Nanobody substitutions against a bacterial HPr domain

The target is an HPr domain-containing protein from the bacterial candidate phyla, and the sequence used may be just one domain of it. The site combines a helical surface with neighboring strands and loops.

Target sequence: MIREKITILNENGLHALPASRFVRLAEKFKSDVTIAKDDVEVSGKSIMGILTLACEKGSKVVLTTSGDDEEKAMNALRKILEGQD

Starting nanobody: EVQLVESGGGLVKPGGSLRLSCAASGFTFSDYSMAWFRQAPGKEREFVSAIEFDVSVAYARSVKGRFTISRDNAKNSLYLQMNSLRAEDTAVYYCAAVENFLLVLRPEAQEYWGQGTLVTVSS

The predicted pose of the binder on its target:
């Protein structure tokens, strides 16, 4: 299990398009993916969950990946949160 | 008249389980996002879990893996299965509803509230 505290640097946070990209990428990994903000946790594979967190640029979140591909999942998903690709 | 009526609270030992129910009437239940909140003595009301349609949306980190939210739109009912209960779960549990799911985590944005059901976890 890998757990990282990440500040969202994406200009649009995790709204609409970045949220869709995050979920689509997370679904490609076998690892469980969760993201938490303000002590509320949602599945990183749930578009509705991601949207309810209302993450904006500057939001501090905890990203957790757990599974055989957890390092690859963490590395890929961090890039989206930090405004890369 | 809109009503949300919680039931299923009670006294339970640590490690025990309870199932809360919320019976809804007076609105189109299936159009609403539903949530559970709780309030311990001397504390602010805090988010517990939320559900949109029949898919859970979010859990408070303190209850993740122990509590399961569900709903039955045909019965206009919301449920909370609480397992592995701890003393810190002692609180009045409230059923809440809001039409815009983006607001389901916000206690100040809920349109309807139940009166609450007390859960006490004690030896």
């Amino acid at each position: 299990m890998i757990r990282e505290k990440i500040t969202i640097l994406n200009e649009n946070g995790l709204h609409a398009l970045p949220a869709s990209r995050f979920v689509r990428l997370a679904e490609k990994f076998k690892s469980d993916v969760t993201i938490a903000k303000d002590d509320v946790e949602v599945s990183g594979k749930s578009i509705m969950g991601i949207l309810t967190l209302a993450c904006e640029k500057g939001s501090k979140v905890v990203l957790t990946t757990s599974g055989d591909d957890e390092e690859k999942a963490m590395n890929a998903l961090r890039k989206i949160l930090e405004g890369q690709d | 008249e809109v009503q949300l009526v919680e039931s299923g609270g009670g006294l339970v030992k640590p490690g025990g389980s309870l199932r809360l129910s919320c019976a809804a009437s007076g609105f189109t239940f299936s159009d609403y996002s539903m949530a559970w909140f709780r309030q311990a003595p001397g504390k602010e009301r805090e988010f517990v879990s939320a559900i949109e349609f029949d898919v859970s949306v979010a859990y408070a980190r303190s209850v993740k893996g122990r509590f399961t939210i569900s709903r039955d739109n045909a019965k206009n009912s919301l449920y909370l299965q609480m397992n592995s209960l701890r003393a810190e779960d002692t609180a009045v549990y409230y059923c809440a509803a809001v039409e815009n799911f983006l607001l389901v985590l916000r206690p100040e944005a809920q349109e309807y509230w139940g009166q609450g059901t007390l859960v006490t976890v004690s030896s």

Numbering is sequential along each chain and follows no antibody scheme. The target presents M48, G49, L51 and T52 on a helix, V40 through S43 on a strand, and D39 and S46 in loops. However plausible they look, all the structures and binding effects here are computed, and none is measured. Each round alters the reference, meaning the best design so far.

What happens with V104T in the nanobody's CDR3? Predicted affinity decreases sharply. V104 only grazes target T52, yet with threonine the complex cannot be modelled with confidence. The two side chains are similar in size, which suggests that the added polarity is the problem.

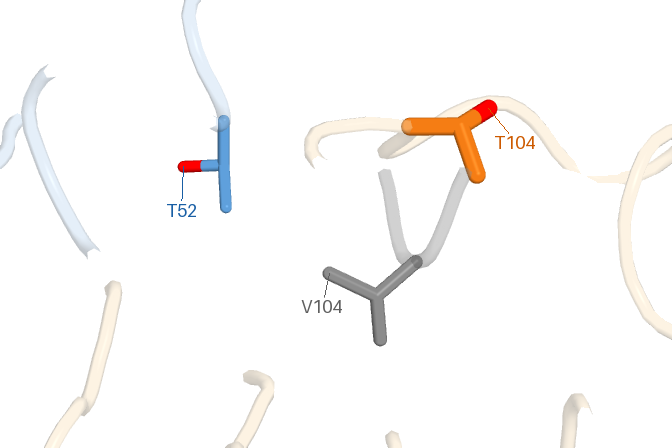
V104T is laid onto the earlier pose near target T52, with the old side chain gray, the new one orange and the target residue blue. Here and below, any dashes link polar atoms that lie close in one sampled model; the text follows the consensus of the predictions, so the two can differ.

How does Y59R in CDR2 fare? It gives a better predicted binder, which becomes the reference. Arginine keeps tyrosine's backbone hydrogen bond to target E41 and adds a salt bridge to it. The charge pairing may outweigh the packing lost by binder V57 and L105.

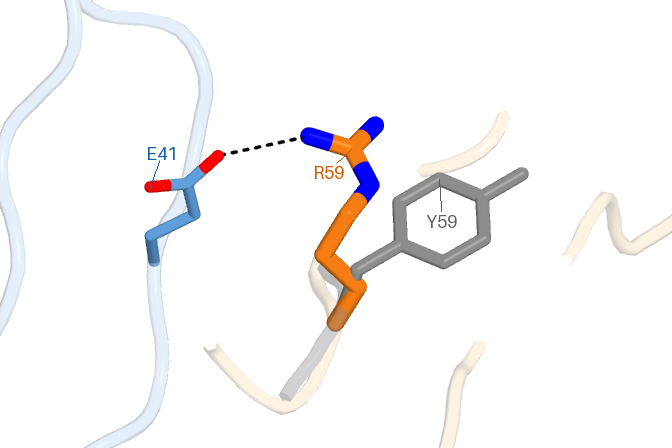
Y59R is shown with target E41.

What about V57Q, in the same loop? This is predicted to be deleterious. Valine lightly touches target V42 and the helix, whereas glutamine brushes only the strand. Binder E52 also loses its packing against target M48, and binder F101 against target L51, so the longer polar side chain may unsettle its neighbors.

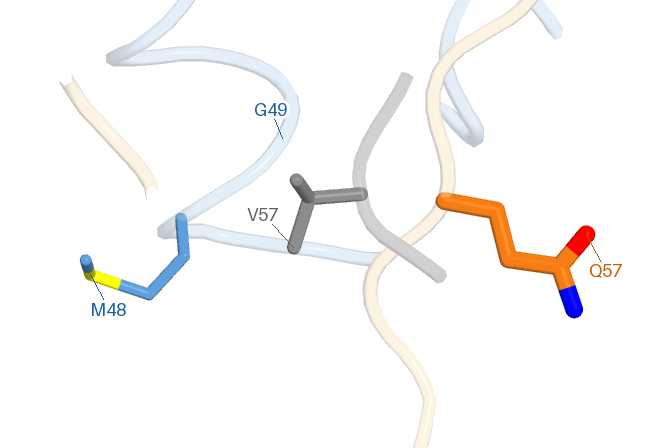
V57Q is shown with target M48 and G49.

Does E52L in CDR2 make a difference? Predicted affinity increases, and the substitution is kept. Both side chains rest against target M48, but leucine presumably suits that nonpolar methionine better than a charged group does. Binder V104 and L105 also gain packing against target T52 and L53, respectively.

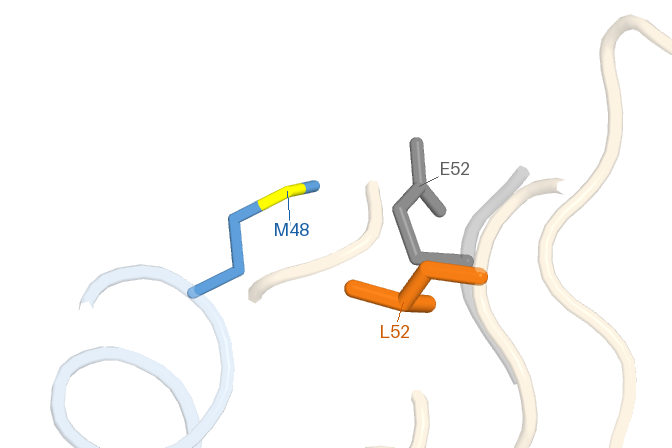
E52L is shown with target M48.

What follows from F101V in CDR3? The variant is a poorer predicted binder. Phenylalanine spans target M48, L51 and T52, while valine reaches only M48, apparently too small to cover this face of the helix.

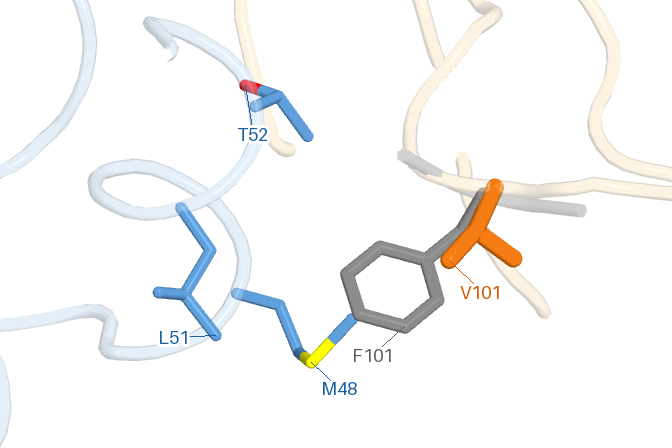
F101V is shown with target M48, L51 and T52.

And L105P, further along CDR3? It is predicted to be strongly deleterious. Leucine links target V40 on the strand with T52 and L53, but proline leaves no reliable model of the complex. Its ring may both shorten the side chain's reach and distort the loop.

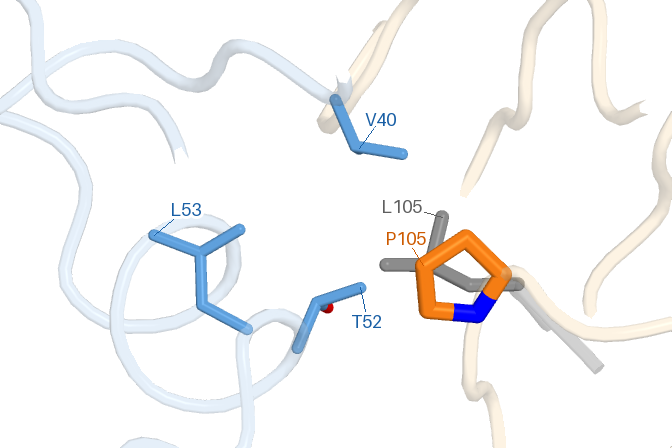
L105P is shown with target V40, T52 and L53.

How does L105Y compare with the reference? It is a far poorer predicted binder. Tyrosine still meets target V40 and L53, even hydrogen bonding to the L53 backbone, but gives up T52. The new bond seems not to compensate for a worse fit.

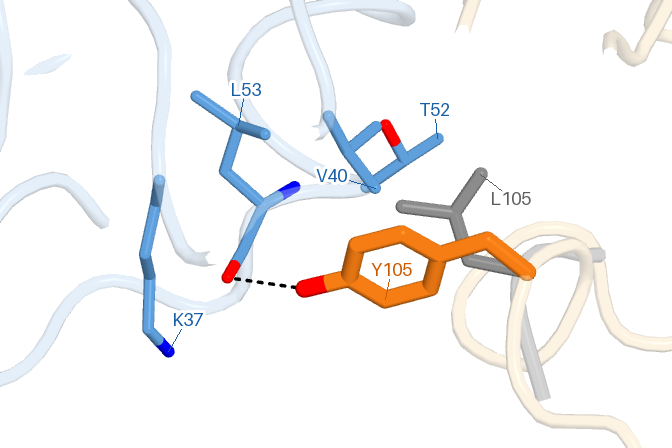
L105Y is shown with target K37, V40, T52 and L53.

What does reversing a CDR3 charge with R106E do? Predicted affinity decreases. Arginine skims target A54, and glutamate makes no lasting contact. So faint an interaction does little to explain the result.

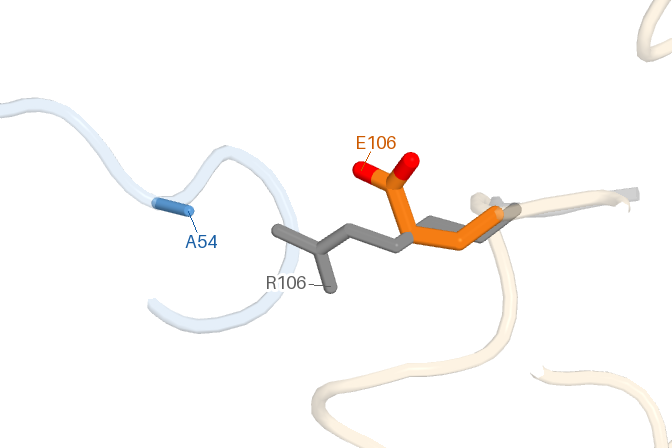
R106E is shown with target A54.

Where does F101R lead? It yields a poorer predicted binder. Of phenylalanine's three target partners, arginine retains only M48, and binder V104 loses its packing against target T52. Since a short side chain and a long one both fall behind, the broad nonpolar ring probably matters more than length.

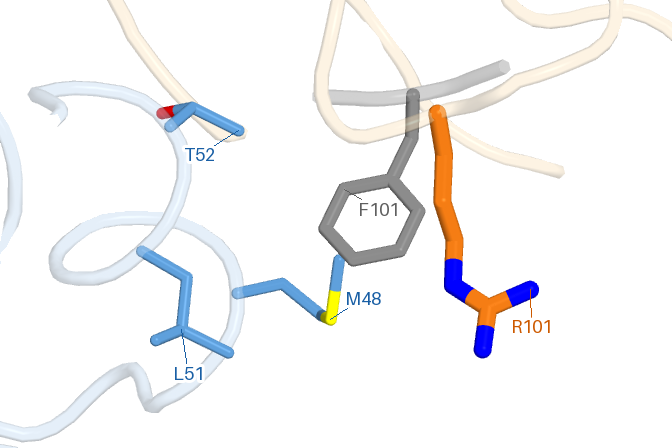
F101R is shown with target M48, L51 and T52.

What is the effect of F53T in CDR2? It is predicted to be strongly beneficial and joins the reference. Phenylalanine lies against target M48, which threonine hardly reaches. However, binder D54 now packs against M48, and binder S56 hydrogen bonds to target S46, although binder L105 loses target L53. Removing the ring may let CDR2 settle more favorably.

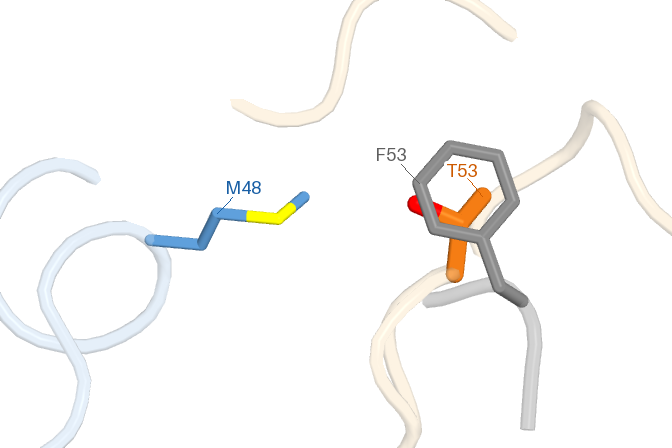
F53T is shown with target M48.

How does this reference respond to V104S? Predicted affinity decreases steeply. Valine by now sits against target T52, whereas serine holds no stable contact, and binder F101 loses all three helix partners. Together with the threonine round, this suggests that a nonpolar residue here supports CDR3.

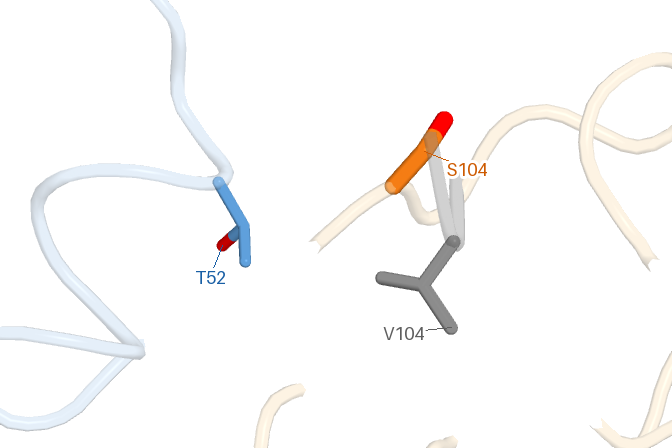
V104S is shown with target T52.

What comes of V57P? The substitution is predicted to be deleterious. Both residues make only glancing contact with target E41, V42 and S43, but binder V104 and L105 stop packing against target T52. Proline's constrained backbone may shift how the nanobody sits.

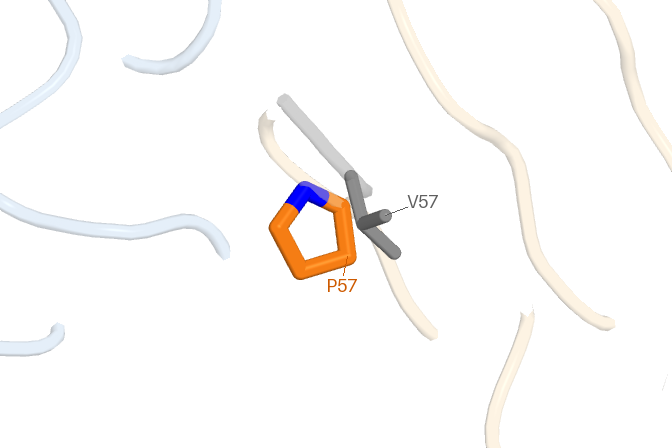
V57P is shown with no target residue close enough to be drawn.

Does A58S, next door, matter? It makes a poorer predicted binder. Alanine and serine both brush target V40, E41 and V42, so their own contacts offer no explanation. Binder K64 now lies near target R3, and repulsion between these positive charges could contribute.

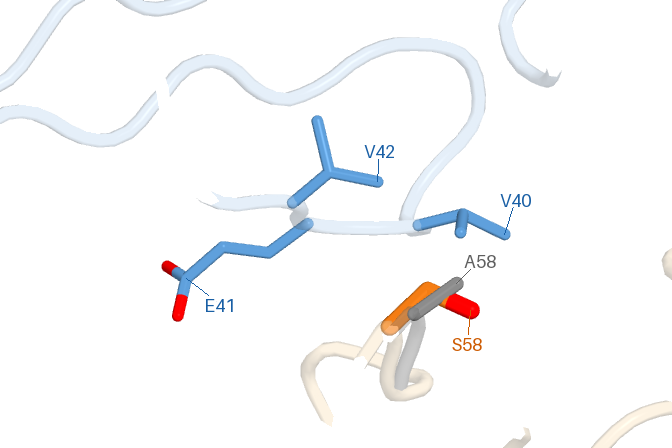
A58S is shown with target V40, E41 and V42.

What about L105N? Predicted affinity decreases greatly. Leucine packs against target V40 and T52, which the similarly sized but polar asparagine merely grazes. With the proline and tyrosine results, this points to a need for both leucine's shape and its hydrophobicity.

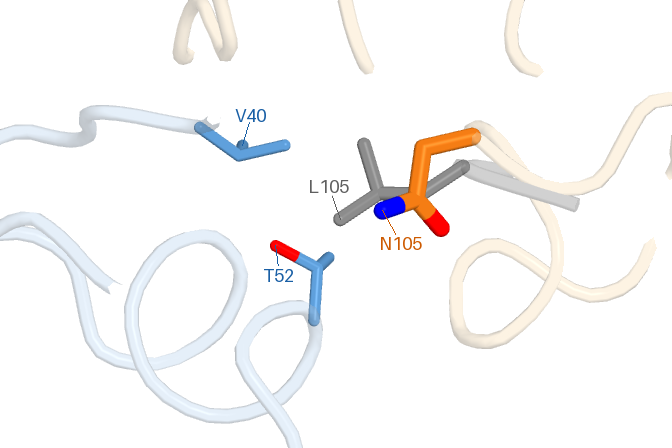
L105N is shown with target V40 and T52.

What happens when D54E lengthens a CDR2 side chain? The change is predicted to be deleterious. Aspartate rests against target M48, while glutamate finds no consistent partner, and binder V104 loses its packing against target T52. With the charge unchanged, geometry is the likely cause.

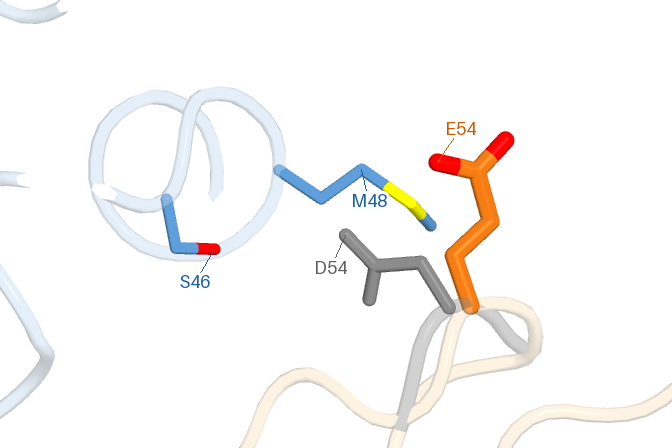
D54E is shown with target S46 and M48.

How does S56Y turn out? The result is a much poorer predicted binder. Serine's hydrogen bond to target S46 gives way to simple packing. Tyrosine has a hydroxyl too, but probably carries it too far out to make the same bond.

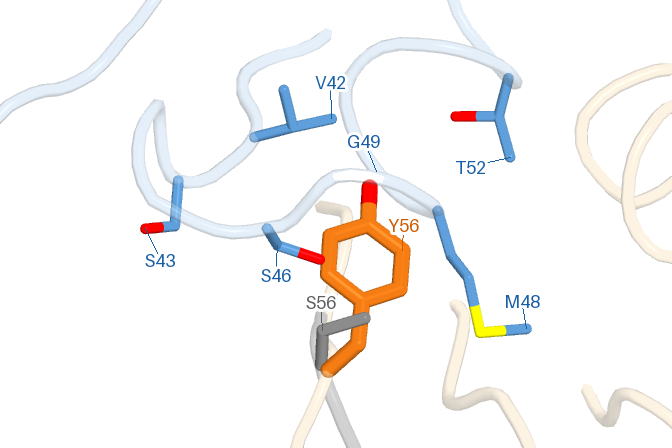
S56Y is shown with target V42, S43, S46, M48, G49 and T52.

And what does V57F do? It is predicted to be highly deleterious. Like valine, phenylalanine only skims target E41, V42 and S43, so the contacts leave the loss unexplained. As glutamine and proline also fare worse, valine may be serving the shape of the loop.

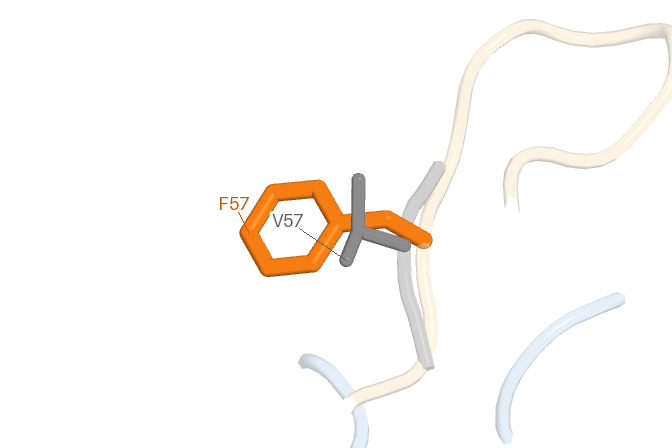
V57F is shown with no target residue near enough to be drawn.

The best design overall carries Y59R, E52L and F53T. It is a far better predicted binder than the start, and its interface is modelled with confidence.

Final nanobody: EVQLVESGGGLVKPGGSLRLSCAASGFTFSDYSMAWFRQAPGKEREFVSAILTDVSVARARSVKGRFTISRDNAKNSLYLQMNSLRAEDTAVYYCAAVENFLLVLRPEAQEYWGQGTLVTVSS

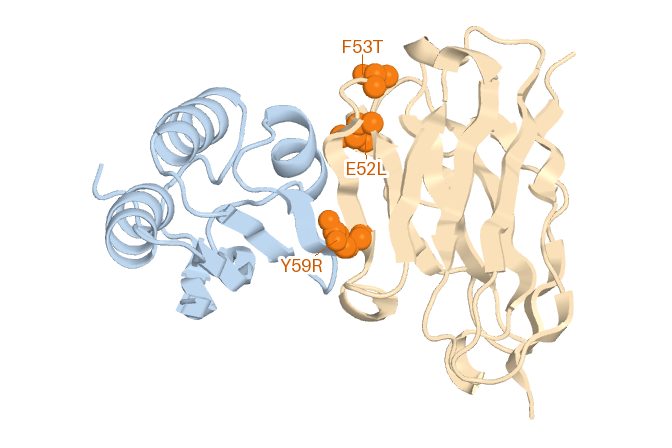
The whole final complex is shown with the target pale blue, the binder pale orange and the side chains that differ from the start as orange spheres.

What, then, does this target want from a binder? The predictions favor nonpolar cover for its helix and the adjacent V40. In CDR3, that means aromatic F101 across target M48, L51 and T52, with aliphatic L102 on target L51, V104 on target T52, and L105 between target V40 and T52. Binder L52 adds cover for target M48, and framework F47 for target V40.

Elsewhere in CDR2, the predictions favor compact side chains: threonine at 53, aspartate at 54 against target M48, serine at 56 bonding to target S46, and valine and alanine at 57 and 58. Along the target's acidic edge they favor arginine at binder position 59, which keeps a backbone bond to target E41, though its salt bridge comes and goes and is absent from the final model. There, framework K64 supplies the salt bridge and R61 bonds to the backbone of target D39, although no round tests either residue.

The predictions argue against polar residues at binder positions 104 and 105, proline or aromatic rings at 57 and 105, extra bulk at 53, 54 and 56, losing the ring at 101, and reversing the charge at 106. They also favor caution with residues that hardly meet the target, since replacing one can rearrange contacts elsewhere in the interface.